User: The target is an alpha/beta hydrolase from Streptomyces.

Target sequence: MPEIELTAGAFDNYPPGTPGKMLDLACRIPGGVLLMARVLGLKPLRRLPVGLGALTRRPVPAGIADGWPRPLRTDPAIRNDFRRYCLAVRKDELLRAAEGLRTFDRPALVVWAVDDLMMPREHGRRLAELLPRGRLVEIEDSRTLVAEDQPERPAKELRAFVAEASAGGA

Starting minibinder: GELPKYFKAPLMEERVYEIDKKVKGMAVIFPFDFFNPMNILVEIRKLEKEGKLSPEEAKKLKKKYSSGFFSPPALQ

The predicted pose of the binder on its target:
Amino acid sequence: MPEIELTAGAFDNYPPGTPGKMLDLACRIPGGVLLMARVLGLKPLRRLPVGLGALTRRPVPAGIADGWPRPLRTDPAIRNDFRRYCLAVRKDELLRAAEGLRTFDRPALVVWAVDDLMMPREHGRRLAELLPRGRLVEIEDSRTLVAEDQPERPAKELRAFVAEASAGGA
Amino acid sequence: GELPKYFKAPLMEERVYEIDKKVKGMAVIFPFDFFNPMNILVEIRKLEKEGKLSPEEAKKLKKKYSSGFFSPPALQ
Repeated sequence: MPEIELTAGAFDNYPPGTPGKMLDLACRIPGGVLLMARVLGLKPLRRLPVGLGALTRRPVPAGIADGWPRPLRTDPAIRNDFRRYCLAVRKDELLRAAEGLRTFDRPALVVWAVDDLMMPREHGRRLAELLPRGRLVEIEDSRTLVAEDQPERPAKELRAFVAEASAGGA
Repeated sequence: GELPKYFKAPLMEERVYEIDKKVKGMAVIFPFDFFNPMNILVEIRKLEKEGKLSPEEAKKLKKKYSSGFFSPPALQ
């Protein structure tokens, strides 16, 4: 079932960066995820590099930014599921999943942020090299959430990639 | 799949994702998609509350989609 997949670039660096380590800590402390979600609901604290600020260079509209932590703040069932899944992540499984990309013999585009504070720039290169038909596009002036920071260039590159791959029979 | 409605509107054009569906088997890989797995959990919870999913069905779906938080995509 082919789909466009948005994926994390964390492998041997898990938990990724300072924000990832803080998230991991929050998941291990009783009440930690709720506290984190409440703190991220406070506009001045969202932009700290240890918080959502590591994910984008540019401010995200408040309605969107508040929506990100709000399910964790308001629903204990979602909070417990989120915590459980974050704590279940295993580094060896991430590495094995990345190695599995060697068998994907179809067009693949890797879009990576040059200024990423969580997912090292080198990981984009590694993923593109693992993929038999991988291409790499590096986006400047962007942190982890490339589509948030640079909405036009990733979309342009994506359209060109799809057009090129669709014409690949020539 | 289709991006959750909550994340589709502000940042990427729907047309690009529609083209990918037509060409099947292509992959686009970004550094991080924290919010797609979150939106999936929210939708599963909503369906449970509406009585449209049993607890067993919800558990199965959550397991199916939970690996996407930090994993490279399941490509197929």

Expert: Every structure and binding outcome here is predicted, and none is measured.

User: Binder M38, in helix 2, touches target P71, L72 and F82. Would M38L make a stronger or a weaker candidate?

Expert: Stronger, the predictions suggest, so it becomes the parent sequence. L38 keeps target L72 and F82, and the binder shifts, bringing its P37 against target Y85. Leucine may fit this hydrophobic patch more snugly.

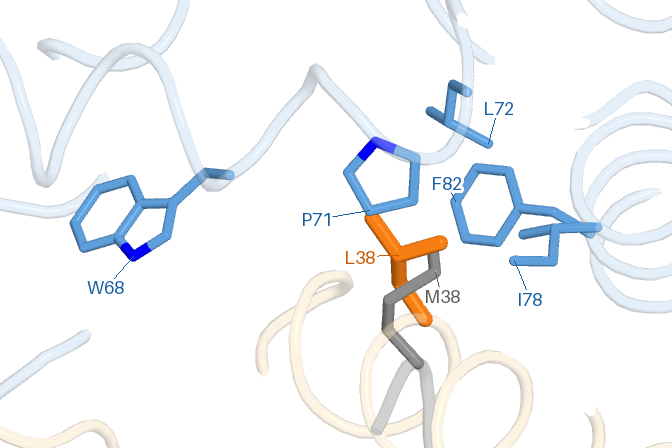
M38L near target L72 and F82, with the old side chain gray, the new one orange and target residues blue. These views use one predicted model apiece and draw its polar contacts as dashes; the text follows the consensus of the predictions, so the two can differ.

User: Binder L38 rests on target L72 and F82. Is L38A enhancing, neutral or detrimental for affinity?

Expert: Detrimental, as modelled. No reliable binding arrangement emerges, probably because alanine is too short to fill the patch.

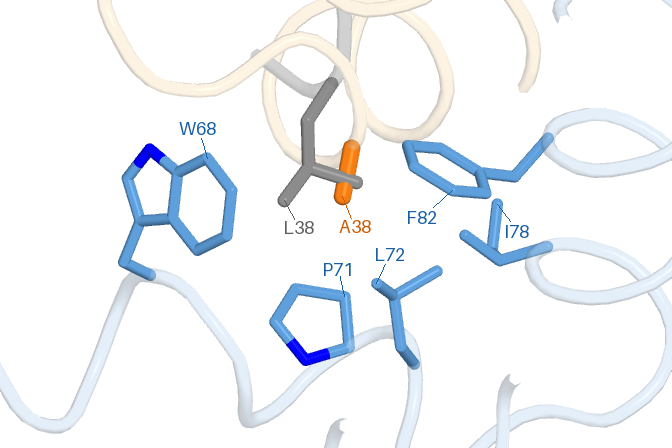
L38A near target L72 and F82.

User: Binder strand residue A27 touches target F104 and pairs backbones with P107 and L109. Binder loop residue F30 touches target V111 and pairs with L6 and A8. Briefly: A27F+F30S and binding?

Expert: Predicted to impair it, leaving the binder's placement uncertain. Crowding at 27 or losing the ring at 30 could be responsible.

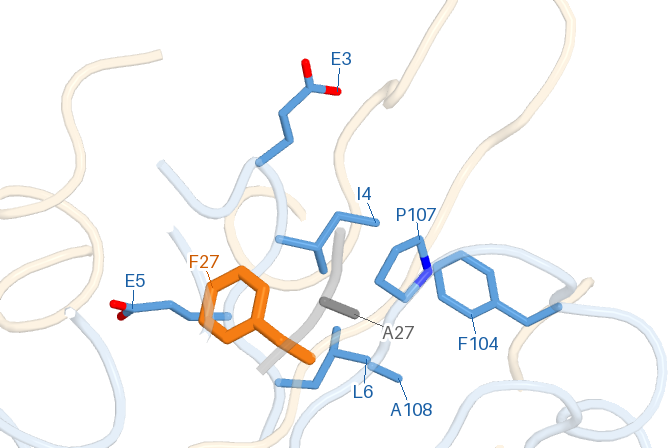
A27F overlaid on the parent's pose, near target F104, P107 and A108.

User: Binder S66, in helix 3, grazes target Y85 and A88. Does S66L do anything to binding?

Expert: Yes, it strengthens predicted binding and joins the parent sequence. L66 settles against target Y85, whose ring likely suits a larger nonpolar neighbor.

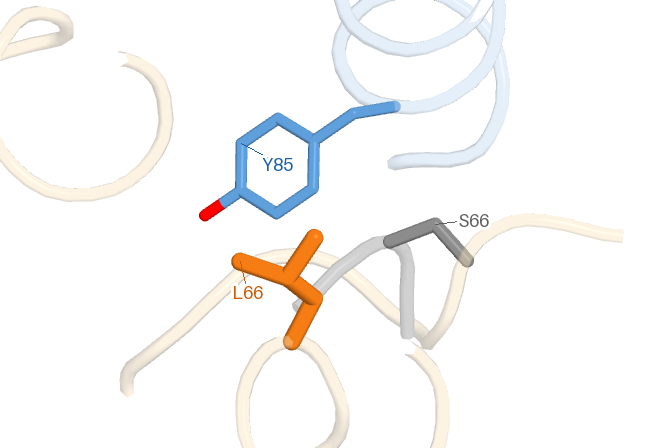
S66L beside target Y85, with the old binder overlaid on the new pose.

User: Summarise the consequence of L38R, replacing the leucine against target L72 and F82.

Expert: Reduced binding is predicted. R38 keeps those contacts and hydrogen-bonds to the backbone of target G67 and W68, but the binder shifts and its V28 loses backbone bonds to target I4 and L6. Placing a charge among hydrophobic residues may cost more than the new bonds repay.

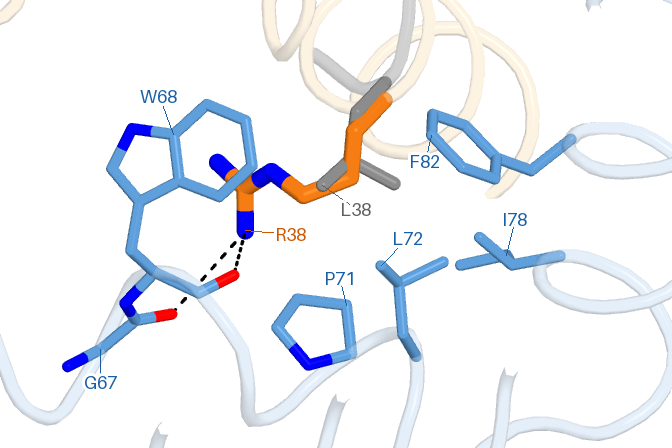
L38R near target G67, W68, L72 and F82.

User: Binder loop residue M26 touches target P107, F161 and V162, while binder A27 meets target F104. Would M26F+A27F be stronger or weaker?

Expert: Neither; it is predicted to be about equivalent, so the parent sequence stays. In a shifted pose both rings add contacts, including target A165 and L101, but binder V28 loses backbone bonds, perhaps cancelling the gain. This casts suspicion on F30S in the earlier pair, without isolating it.

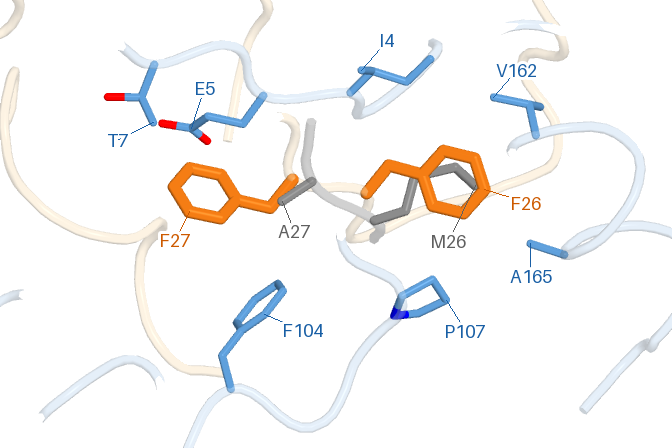
M26F+A27F near target F104, P107, V162 and A165.

User: Binder R45, in helix 2, forms a salt bridge with target D75 and touches I78. How would you classify R45E?

Expert: Strongly detrimental in the prediction, with no dependable pose. Glutamate cannot keep that bridge and probably repels the aspartate.

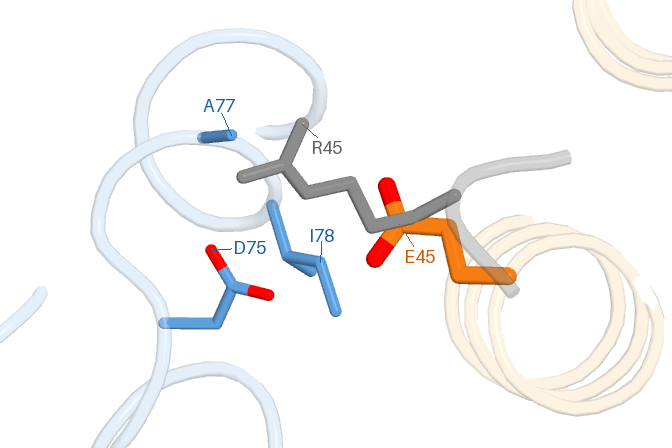
R45E near target D75, A77 and I78.

User: Binder loop residue K5 brushes target I64 and E148, and binder L41, in helix 2, lies against target D81 and F82. Briefly: K5W+L41R and binding?

Expert: Expected to impair it greatly. The binder finds no convincing placement. Arginine may disrupt the packing at 41, though either mutation could contribute.

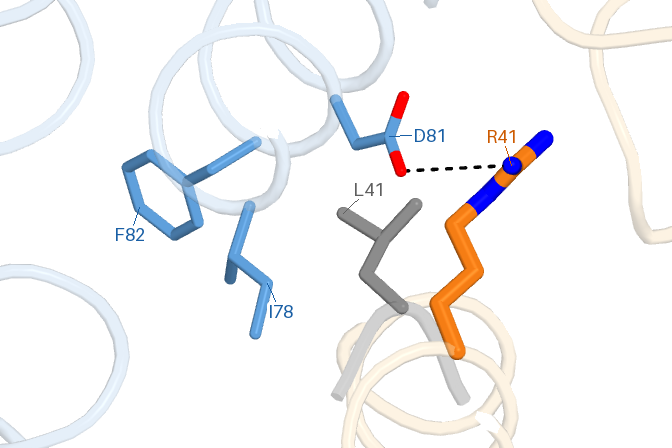
L41R near target I78, D81 and F82.

User: Binder P37, in helix 2, touches target Y85, and binder loop residue F70 touches target A8 and A97. Does P37Y+F70G affect binding at all?

Expert: Yes, it weakens modelled binding. The pose shifts, with Y37 still on target Y85 and G70 only skimming the surface. Losing the phenylalanine's packing is a plausible cause, but the mutations are not separated.

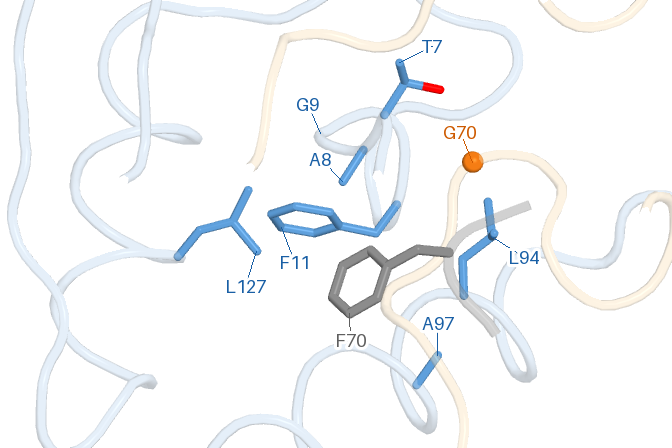
F70G near target T7, A8, L94 and A97.

User: Binder strand residue I29 pairs backbones with target L109 and V111 and touches V110. Summarise the consequence of I29R.

Expert: Reduced binding, by prediction. The binder moves, and R29 holds no consistent contact. A β-branched, nonpolar residue probably suits this hydrophobic strand pairing better than a long, charged one.

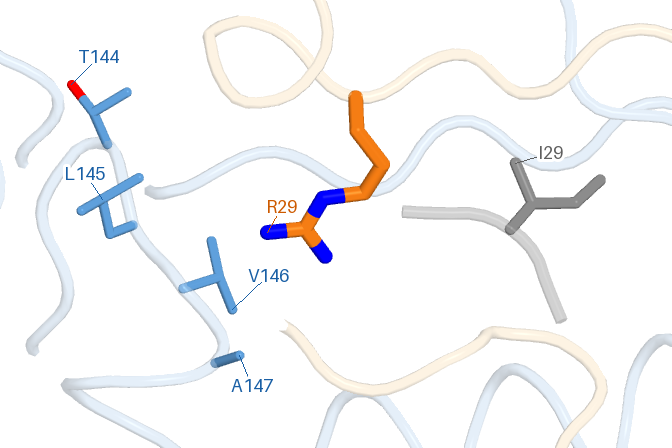
I29R near target T144, L145, V146 and A147, with the old binder overlaid on the new pose.

User: Would L41K alone, replacing the leucine on target D81 and F82, be stronger or weaker?

Expert: Much weaker, it seems from the prediction, and without a trustworthy pose. Although lysine could in principle pair with target D81, leucine's nonpolar packing apparently matters more.

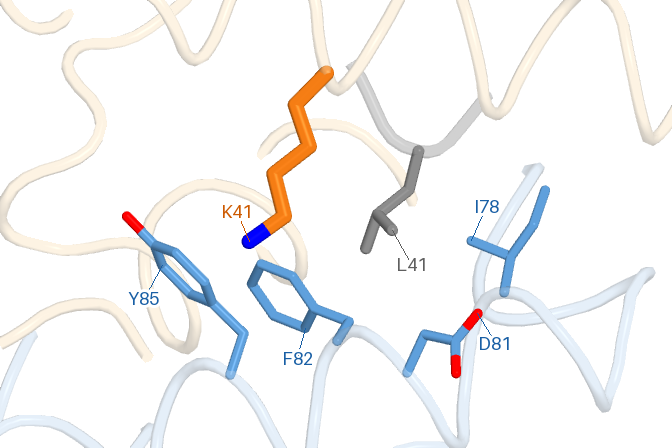
L41K overlaid on the parent's pose, near target D81 and F82.

User: Binder loop residues E2 and A9 have no stable target contacts. Is E2K+A9Y enhancing, neutral or detrimental?

Expert: Enhancing, as computed, and both enter the parent sequence. Neither new residue makes a lasting contact. The pose shifts and binder I19 meets target L158, but the contacts do not clearly explain the gain.

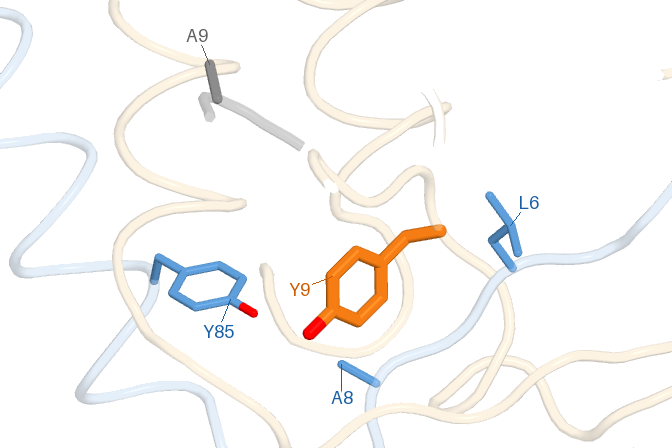
A9Y with target L6, A8 and Y85, the old binder overlaid on the new pose.

User: Binder L41 still sits against target D81 and F82. Briefly: L41Y and binding?

Expert: Predicted to impair it severely, with no well-defined pose. Since an uncharged ring fares poorly too, this site probably selects for shape as well as nonpolar character.

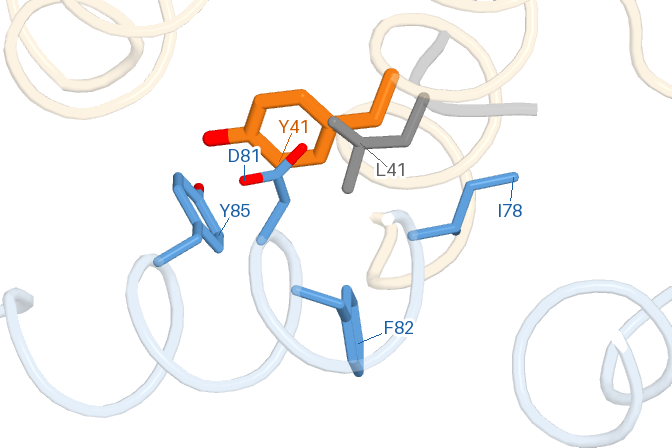
L41Y near target I78, D81, F82 and Y85.

User: Binder loop residue L11 has no regular target partner, and binder D20, in helix 1, grazes target I4. Does L11G+D20L do anything?

Expert: Yes, it greatly strengthens predicted binding, and both join the parent sequence. In a shifted pose, L20 meets target L158, while binder Y9 touches target L145 and hydrogen-bonds to the backbone of A147 and E148. G11 makes only glancing contact. Glycine may let the loop settle while leucine adds hydrophobic packing, but neither can be credited alone.

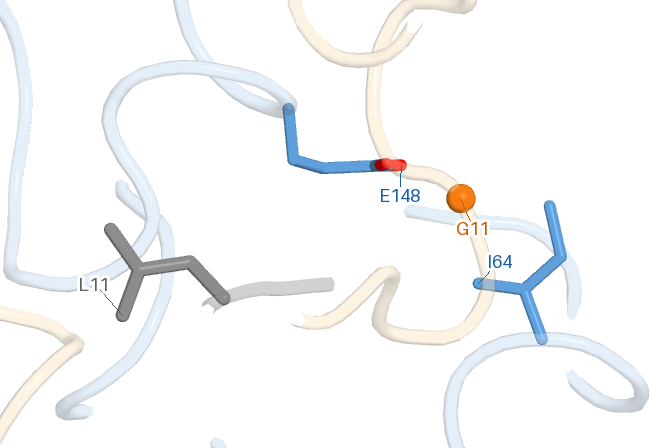
L11G near target I64 and E148, with the old binder overlaid on the new pose.

User: Binder G11 brushes target I64, A147 and E148, and binder P31, starting helix 2, nestles against target W112, M119 and T144. Summarise the consequence of G11R+P31G.

Expert: Reduced binding is expected. R11 gains a salt bridge to target E148, but G31 makes only faint contact and binder Y9 loses packing against target A147 and E148. Losing proline's rigid fit, disturbing the loop, or both could explain it.

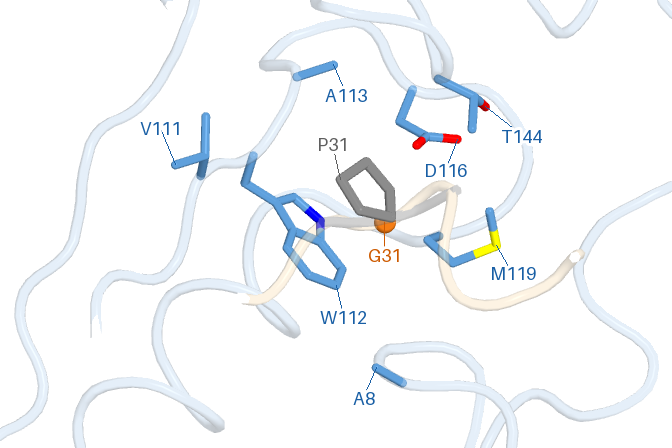
P31G near target W112, M119 and T144.

User: Binder loop residue A74 has no persistent target contact. Would A74Y be stronger or weaker?

Expert: Neither; predicted binding is about the same, and the parent sequence stays. Y74 reaches target F104 while binder F30 loses target L158, possibly an even trade.

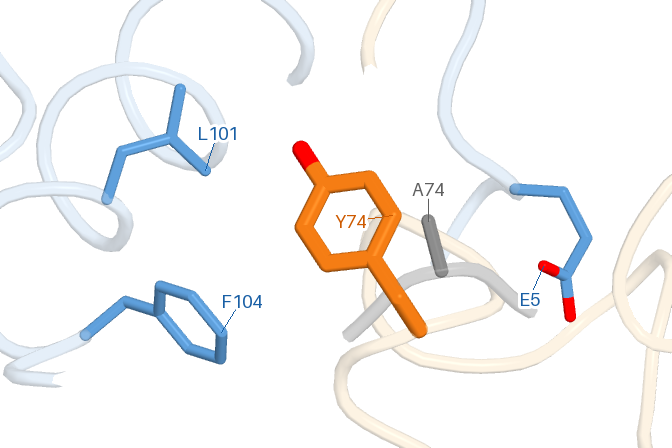
A74Y near target E5, L101 and F104.

User: Which design is best overall?

Expert: The one carrying E2K+A9Y+L11G+D20L+M38L+S66L, which has a confidently modelled interface and is predicted to bind far better than the start.

Its sequence: GKLPKYFKYPGMEERVYEILKKVKGMAVIFPFDFFNPLNILVEIRKLEKEGKLSPEEAKKLKKKYLSGFFSPPALQ

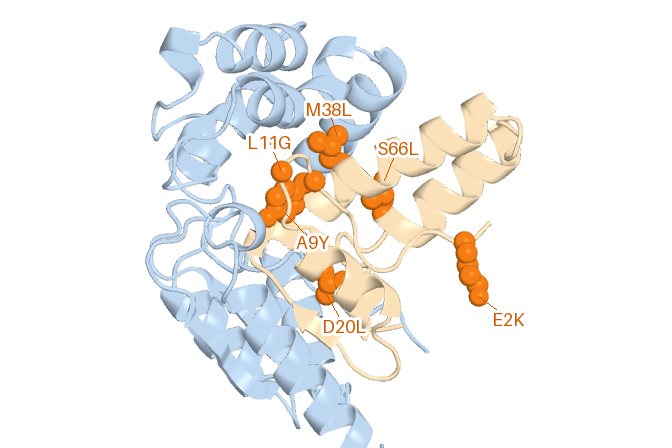
The final complex, with the target pale blue, the binder pale orange and side chains that differ from the start as orange spheres.

User: What does this target want from a binder?

Expert: The predictions favor leucine at binder positions 38 and 41, around target F82, and at 66, against target Y85. They also favor a positive charge at binder 45, facing target D75.

Along binder 27 to 29, they favor a strand that pairs with target P107, L109 and V111, with nonpolar isoleucine at 29. The rings of binder F30, P31 and F70 appear worth keeping, as do Y9, a flexible G11 and a hydrophobic L20, though that evidence comes from paired mutations.

They disfavor positive charge at binder 29, 38 or 41, an acid at 45, alanine at 38 and tyrosine at 41. Extra aromatic contacts at binder 26, 27 or 74 bring no clear predicted gain, so fit seems to count for more than added bulk.